Mutations in a minibinder against a bacterial heptose phosphate kinase

The target is bacterial D-glycero-beta-D-manno-heptose-7-phosphate kinase.

Target sequence: MERKSLKDILSFEEVKRIIKKFEKVKIGVIGDVMLDKYIWGQVKRISPEAPVPVVEILKEDYSLGGAGNVAKNIKSLGGNVVLCGCKGNDENGKILSELLEKWEIENYLFERDSYPTITKTRIIAKTQQLLRVDRERKLPFSDIKDVKRLIKEKFFSCDGFIISDYGKGFITGEIIKFLQKFAEKNKKIIVVDPKVEHFLFYKKVTCLTPNKYEASAGMYSKEVNSIGETIELGKKIIKKLKCENLMITLGKDGMVVFEKSGNGYHIPAVAKEVYDVTGAGDTVVSSLTLSLATGIDILSASIISNFAAGVVVGKLGTASLTREELKDIFKKNYKSQFIEIFKWKE

Starting binder sequence: MKRKELPAKLNDNTPVGRLVIEVDDDGRVAVLFRELGDDREPVLVTLSFLELGAFAIAAEVVFEADEDEEVSVQLSDAVYESLRASAAEARR

The predicted pose of the binder on its target:
């Protein structure tokens, strides 16, 4: 692999111009929407003579999760977004809609009977998440004609699409096929945050962004433990699925990116300290898609998404970032960074 | 008595076992754990004060769910190691 200094690939002035263009981009996000609930607690003693602890709930907070967090990241980066998903006819569904309104996110959530809004309840003490309780009901979505009509009527003006698949039932094989055909016919980019059970459905998309576990399991392969093994796995994926680009995220090891043309890149992670990886994938897919929609190449877009991930992993909870934070982390780090270049096609 | 058996996983969704939460008619809570790959019955585990508070809150969330909901729990690394150690001690 050939090493190349990042400063010779992408300048800070170029990144500033790209990020400014985010405000003129509109992305359609279609996927599983969730409610993240945060319960901040502590244990207090009531009496020194009776050592009986009291659990005190200091506060409860809510955040957008799943596809909602993808939409929030786009909005926070200054992009325009339209969200499609579903929710329950319940109090958590109302809270979810109120959060979307607060963020001024245009949204179309199908309300489903006998379907609880997907929740992830995080129980935190002294800034540490101790437990998370997940509640859901996995029901394949059946009103496909209504989704198709909604996409044609409300999502036509989007510059690109994200399929945000968490395997919770809203994203089905039929919806995946429709969205890919719709994007291709209308010359729009489509980026997929994949799930193992649907892995082989994501054909001919602009970019697929699995982590290493999703990539391995989706190909019925042994988990990869090196960059070399990741490269071999990625070759199989891009040949099988015929996507234009593939990005395999590697956590602390960064990411490996494949172009259909035969070029490949290893982009090392930026952050030295990681406080919370929650939502890092959402930030990657959001910033990658925004960047691609401005008309830049996959390498430049992947570099930007890597820096965006670096910002959010330094934050607690389901985080997003601003354009200023993205510019700052890039400016601070890009001159000392390298990427590794390889060919995967002969 | 209310009883729920849940898949337990780490922050990266790696499965680590089964967690059981029981609440009797008097409101007493039992937490049991079985590590992945162990085919024996789950065993009672001891909890620190912080864990006790967290599982009290978790029990309320877990038992709010309808019977046909899928409920699972994600453990922090520290909580997982604590439960694993307690379960190992209980099995001696």
């Amino acid at each position: 692999m050939e090493r190349k200094s990042l400063k010779d690939i992408l300048s800070f002035e170029e990144v500033k111009r790209i990020i400014k263009k985010f405000e003129k981009v509109k992305i359609g996000v279609i996927g599983d929407v969730m409610l993240d609930k945060y319960i901040w607690g502590q244990v207090k003693r009531i009496s020194p003579e009776a050592p009986v602890p009291v659990v005190e709930i200091l506060k409860e907070d809510y955040s957008l999760g799943g596809a909602g967090n993808v939409a929030k990241n786009i909005k926070s980066l200054g992009g325009n977004v339209v969200l499609c998903g579903c929710k329950g006819n319940d109090e958590n569904g109302k809270i979810l809609s109120e959060l979307l309104e607060k963020w001024e996110i245009e949204n179309y959530l199908f309300e489903r009977d006998s379907y609880p809004t997907i929740t992830k309840t995080r129980i935190i003490a002294k800034t540490q998440q101790l437990l998370r309780v997940d509640r859901e009901r996995k029901l394949p979505f059946s009103d496909i004609k209504d989704v198709k009509r909604l996409i044609k009527e409300k999502f036509f003006s989007c510059d690109g699409f994200i399929i945000s698949d968490y395997g919770k039932g809203f994203i089905t094989g039929e919806i995946i096929k429709f969205l890919q055909k719709f994007a291709e016919k209308n010359k729009k980019i489509i980026v997929v945050d994949p799930k193992v059970e649907h892995f082989l459905f994501y054909k001919k998309v602009t970019c697929l962004t699995p982590n290493k576990y999703e990539a391995s399991a989706g190909m019925y392969s042994k988990e990869v433990n090196s960059i070399g093994e990741t490269i071999e796995l990625g070759k199989k994926i891009i040949k099988k699925l015929k996507c234009e680009n593939l990005m395999i995220t590697l956590g602390k090891d960064g990411m490996v990116v494949f172009e259909k043309s035969g070029n490949g890149y290893h982009i090392p992670a930026v952050a030295k300290e990681v406080y919370d990886v929650t939502g890092a994938g959402d930030t990657v897919v959001s910033s990658l898609t925004l960047s691609l929609a401005t008309g830049i190449d996959i390498l430049s877009a992947s570099i930007i998404s890597n820096f965006a991930a670096g910002v959010v992993v330094g934050k607690l909870g389901t985080a997003s970032l601003t354009r200023e934070e993205l510019k700052d982390i890039f400016k601070k780090n890009y001159k000392s960074q390298f990427i590794e270049i390889f060919k995967w096609k002969e | 008595m209310k009883r729920k058996e849940l898949p337990a996983k780490l922050n990266d969704n790696t499965p680590v076992g089964r967690l059981v939460i029981e609440v009797d008619d008097d409101g007493r809570v039992a937490v049991l754990f079985r590590e992945l790959g162990d085919d024996r019955e789950p065993v009672l585990v001891t909890l620190s004060f912080l864990e006790l508070g967290a599982f009290a809150i978790a029990a309320e969330v877990v038992f709010e769910a309808d019977e046909d909901e899928e409920v699972s729990v994600q453990l922090s690394d520290a909580v997982y190691e604590s439960l694993r150690a307690s379960a190992a001690e209980a099995r001696r």

Nothing here rests on measurement; all structures and outcomes are computed predictions.

Each design is compared with the reference, the best binder so far, initially the starting sequence. With I57F, predicted binding is far looser. In the binder's first helix, I57 rests against the target's hydrophobic I39, V55 and I123. With phenylalanine there is no reliable model of the complex, which suggests that this patch cannot fit a broad, flat ring.

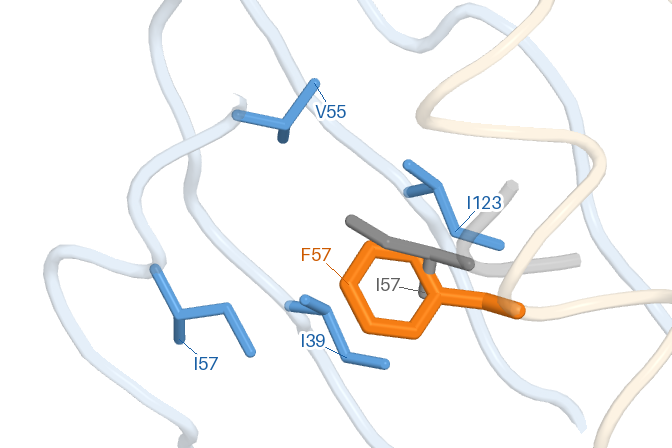
I57F near target I39, V55 and I123, with the old side chain gray, the new one orange and target residues blue. Only one of the repeated predictions is pictured each time, with dashes for its possible hydrogen bonds; some don't hold up in repeat predictions, and the text doesn't count them.

The A58P variant is predicted to be a much weaker binder than the reference. Binder A58 only grazes target I123, L131 and V133, yet the variant has no dependable placement. Proline lacks the amide hydrogen that a helical hydrogen bond needs, so it probably distorts the first helix.

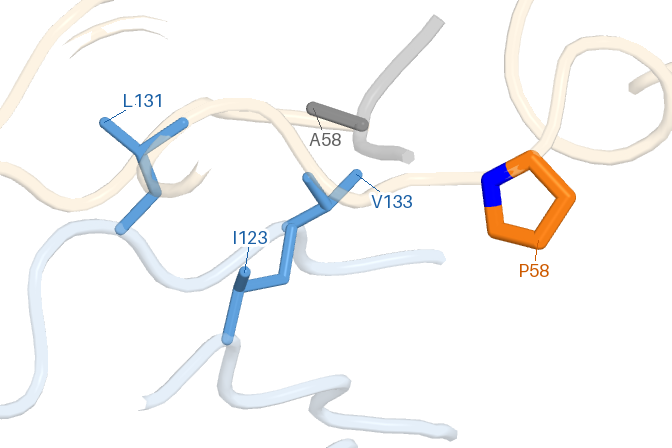
A58P laid onto the reference pose, beside target I123, L131 and V133.

If S76Y is made, the binder is expected to bind far worse. Its loop residue S76 lies against target L130, and their backbones share a hydrogen bond. Tyrosine leaves the binding mode uncertain, perhaps because its bulk prevents so close an approach.

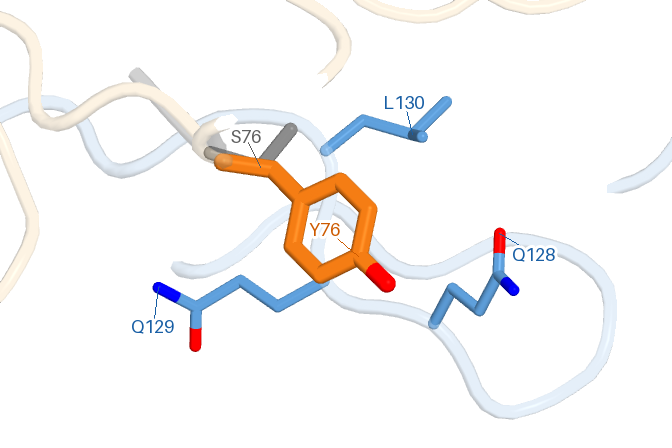
S76Y laid onto the reference pose, beside target Q128, Q129 and L130.

The binder bearing V71G is predicted to stick far less well than the reference. V71, in its fourth strand, leans on target R135, and no convincing complex emerges with glycine. Losing that packing and making the strand more flexible may both contribute.

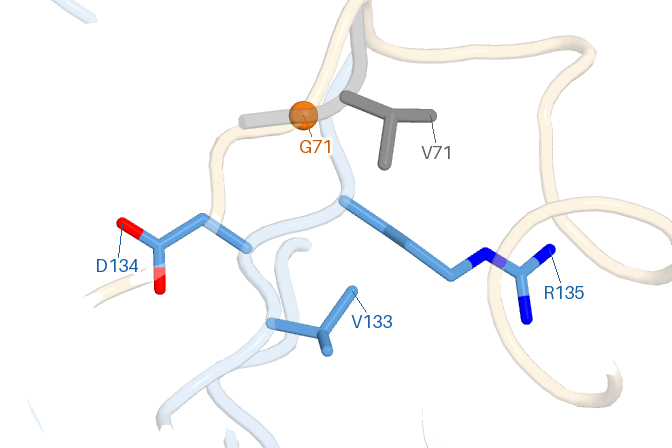
V71G laid onto the reference pose, near target V133, D134 and R135.

With A58F, computed binding is far looser than for the reference. Alanine's light touch on target I123, L131 and V133 gives way to a binder that cannot be placed with confidence. The space beside the helix seems unable to hold a rigid aromatic ring.

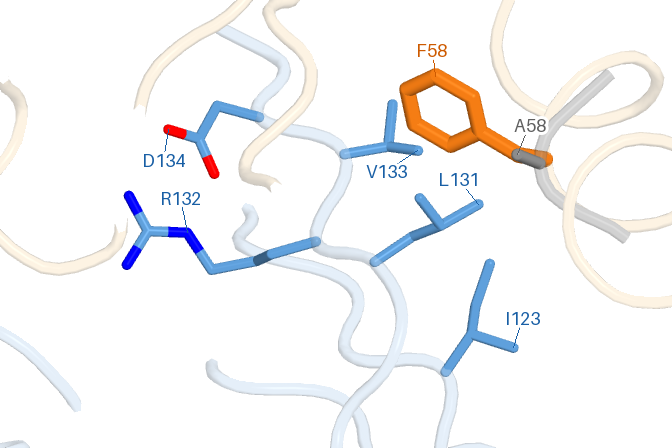
A58F laid onto the reference pose, facing target I123, L131 and V133.

The Q74G variant is predicted to be the stronger binder and becomes the reference. Q74, in the binder's fourth strand, hydrogen-bonds to target Q129 and lies against R132. Glycine gives up both contacts but keeps the backbone hydrogen bond to R132. Meanwhile binder N11 gains hydrogen bonds to Q129 and R132, and binder N13 gains one to R132. Removing the side chain plausibly lets their loop reach the target.

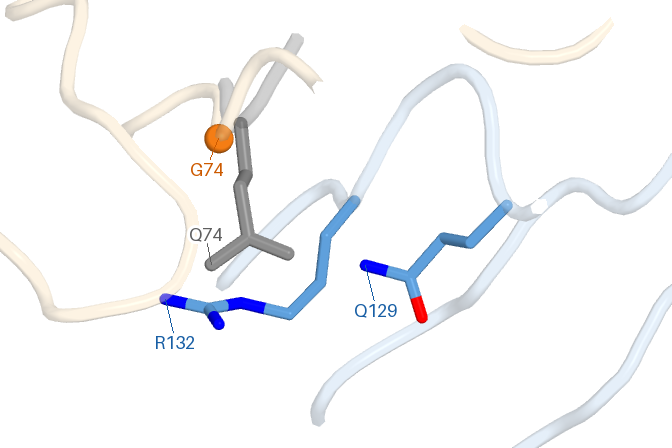
Q74G with target Q129 and R132.

If V61T is made, the binder is expected to bind about equally well, so valine stays. V61, in the binder's first helix, contacts target T121 and V133, whereas threonine contacts V133 and R135. Their similar branched shapes may explain why the added hydroxyl is tolerated.

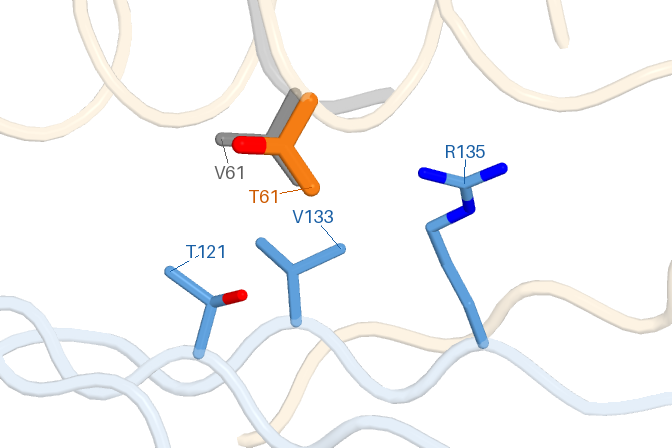
V61T with target T121, V133 and R135.

The binder bearing N13D+D68E+V73I is predicted to stick better and becomes the reference. In one binder loop, D13 turns a hydrogen bond with target R132 into a salt bridge, although it also sits near the like-charged target D134. In another, E68 keeps the packing and salt bridge that aspartate makes with target R137. On the fourth strand, where valine only brushes target L131 and R132, the larger I73 settles against L131 and V133. Charge pairing and fuller packing could both help, but no single mutation can be credited.

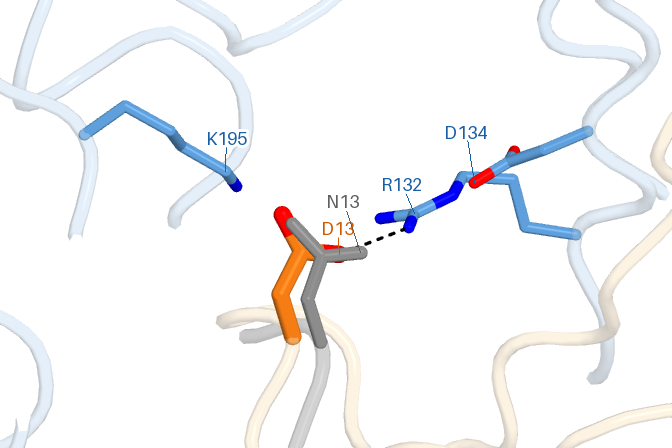
N13D with target R132, D134 and K195.

With E64D, predicted binding is on par with the reference, which is retained. Either acid at this position in the binder's first helix forms a salt bridge with target R135. The long, flexible arginine presumably accommodates the shorter partner.

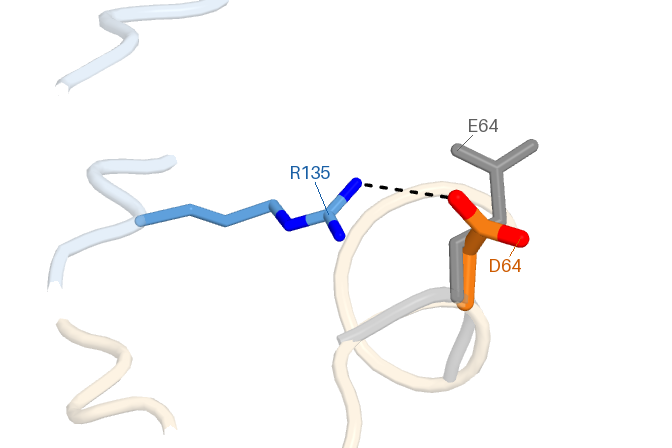
E64D with target R135.

The S72A variant is computed to be neither stronger nor weaker and is not kept. This residue of the binder's fourth strand pairs with target D134 through a backbone hydrogen bond, which alanine preserves, although binder I73 loses contact with target L131. The serine hydroxyl appears dispensable.

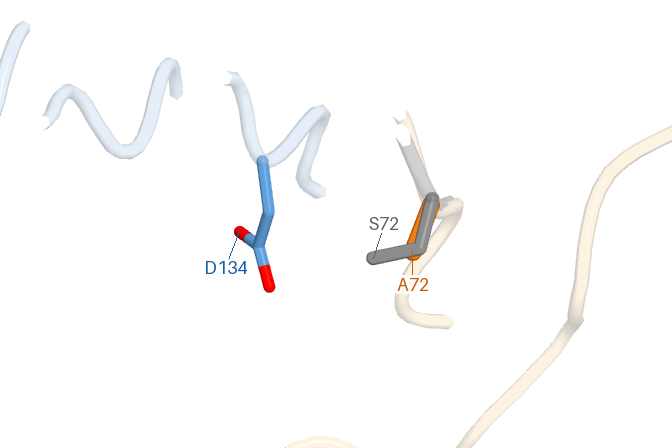
S72A with target D134.

If A58L is made, the binder is expected to bind about as well, and alanine stays. Leucine presses against target L131 and V133, which alanine hardly reaches. Binder L52 gains contact with target P53, but binder V71 and I73 lose their contacts with target R135 and L131, respectively, and binder K9 nears the like-charged target K168. Gains and losses may cancel. Leucine suits a helix better than proline and is more adaptable than phenylalanine, which could explain why it is tolerated.

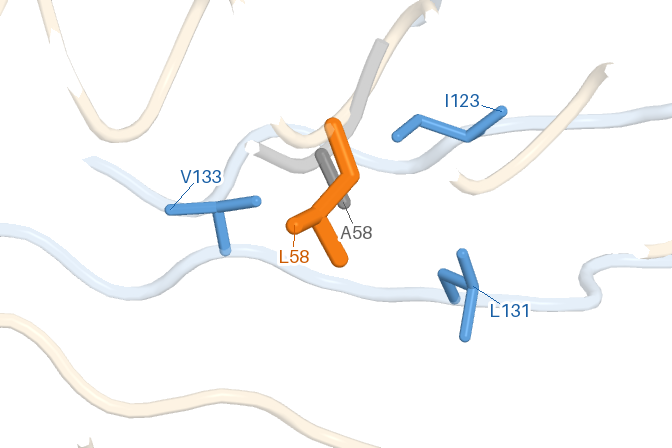
A58L with target I123, L131 and V133.

The binder bearing A54S+V61L+E64R, all in its first helix, is predicted to stick about as well as the reference, which is retained. S54 still touches target L130 and L131, and L61 still touches target T121 and V133. R64 loses the salt bridge to target R135 and scarcely meets it. Elsewhere, binder L52 picks up target P53, while binder V62 parts from target V133 and binder I73 from L131. The lost salt bridge seems inessential, though the mutations could be offsetting one another.

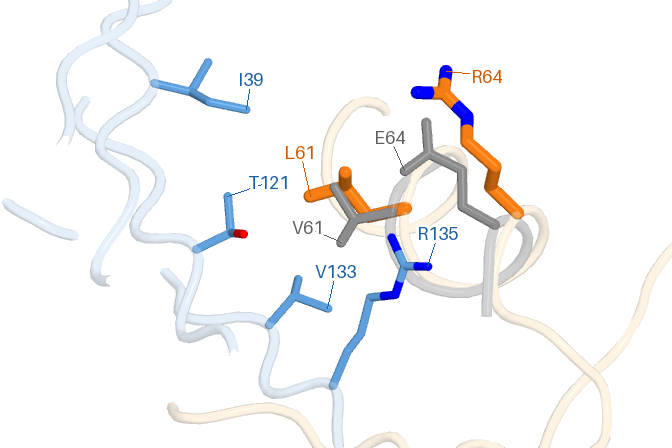
V61L+E64R with target I39, T121, V133 and R135.

With A56M, predicted binding is tighter, and this design becomes the reference. A56, in the binder's first helix, makes no lasting contact, whereas methionine reaches target P53 and V55. Its long, flexible, nonpolar side chain probably extends the hydrophobic patch that binder I57 already occupies.

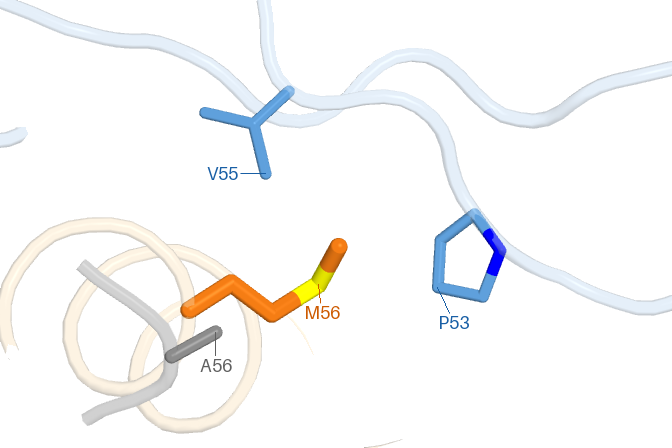
A56M with target P53 and V55.

The F49D variant is predicted to be neither stronger nor weaker, so phenylalanine stays. F49, in the binder's first helix, lies across target V43, R45 and P53. Aspartate gives up V43, keeps P53 and forms a salt bridge with R45. Binder L50 also gains target A125 and L130, while binder I73 loses target L131. The new interactions may make up for the missing ring.

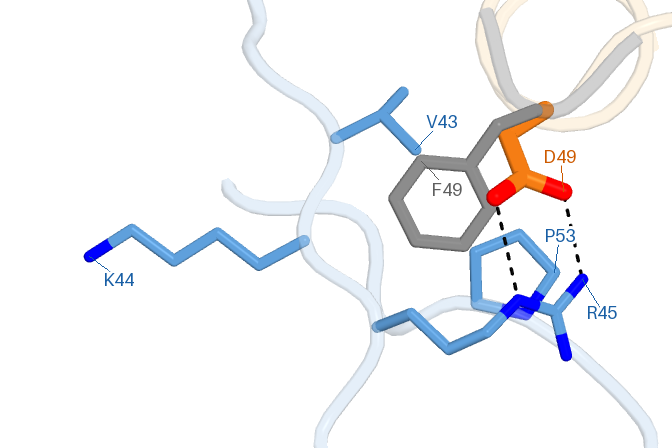
F49D with target V43, R45 and P53.

If A54W is made, the binder is expected to bind far worse, and the mutation is dropped. A54, in its first helix, sits against target L130 and L131. Tryptophan spreads over target G41, Q42, V43, V55, I123, A125 and L130, and binder L50 gains V43. However, binder M56, I57 and I73 lose target V55, I39 and L131, respectively, and binder K9 approaches the like-charged target K168. The large ring probably disturbs its neighbors' packing, so a residue can touch more of the target while the whole interface suffers.

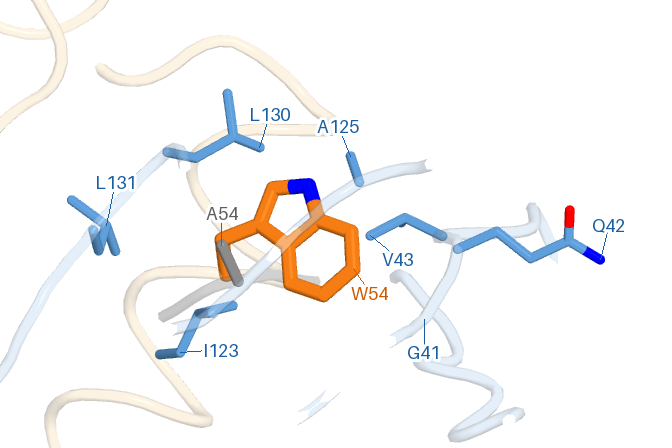
A54W among target G41, Q42, V43, I123, A125, L130 and L131.

The binder bearing F49L is predicted to stick about as well as the reference, which is retained. Of the ring's contacts with target V43, R45 and P53, leucine keeps only V43. Together with F49D, this suggests that the position does not need an aromatic side chain.

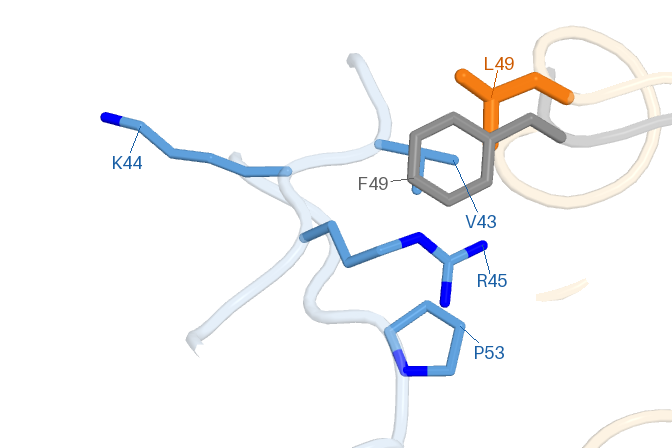
F49L with target V43, R45 and P53.

The best design overall carries N13D+A56M+D68E+V73I+Q74G and is predicted to bind far better than the start, with a confidently modelled interface.

Final binder sequence: MKRKELPAKLNDDTPVGRLVIEVDDDGRVAVLFRELGDDREPVLVTLSFLELGAFMIAAEVVFEADEEEEVSIGLSDAVYESLRASAAEARR

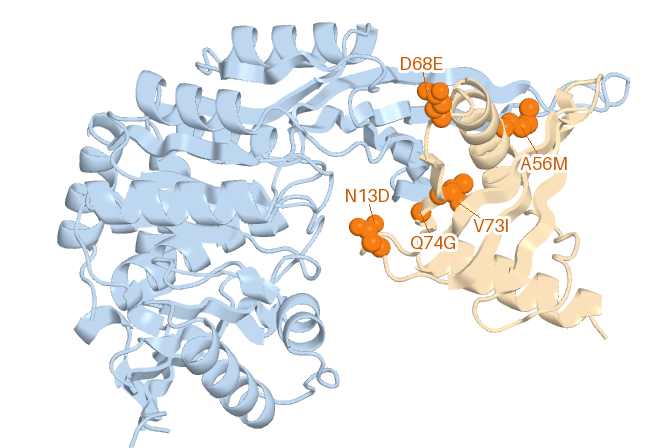
The final complex, with the target pale blue, the binder pale orange and the side chains that differ from the start as orange spheres.

Against this target, the predictions favor a helix that covers the hydrophobic surface with side chains of the right size. On the binder, that means isoleucine at 57 against target I39, V55 and I123, methionine at 56 reaching target P53 and V55, a small residue at 54, and alanine or leucine at 58. Binder positions 49, 61 and 64 are more forgiving.

They also favor backbone pairing of binder positions 70, 72, 74 and 76 with target E136, D134, R132 and L130, with valine at 71, glycine at 74 and the small serine at 76. Isoleucine at binder position 73, aspartate at 13 facing target R132 and glutamate at 68 facing target R137 are supported as a group. The changes to avoid in the binder are aromatic rings at 54, 57, 58 and 76, proline at 58 and glycine at 71.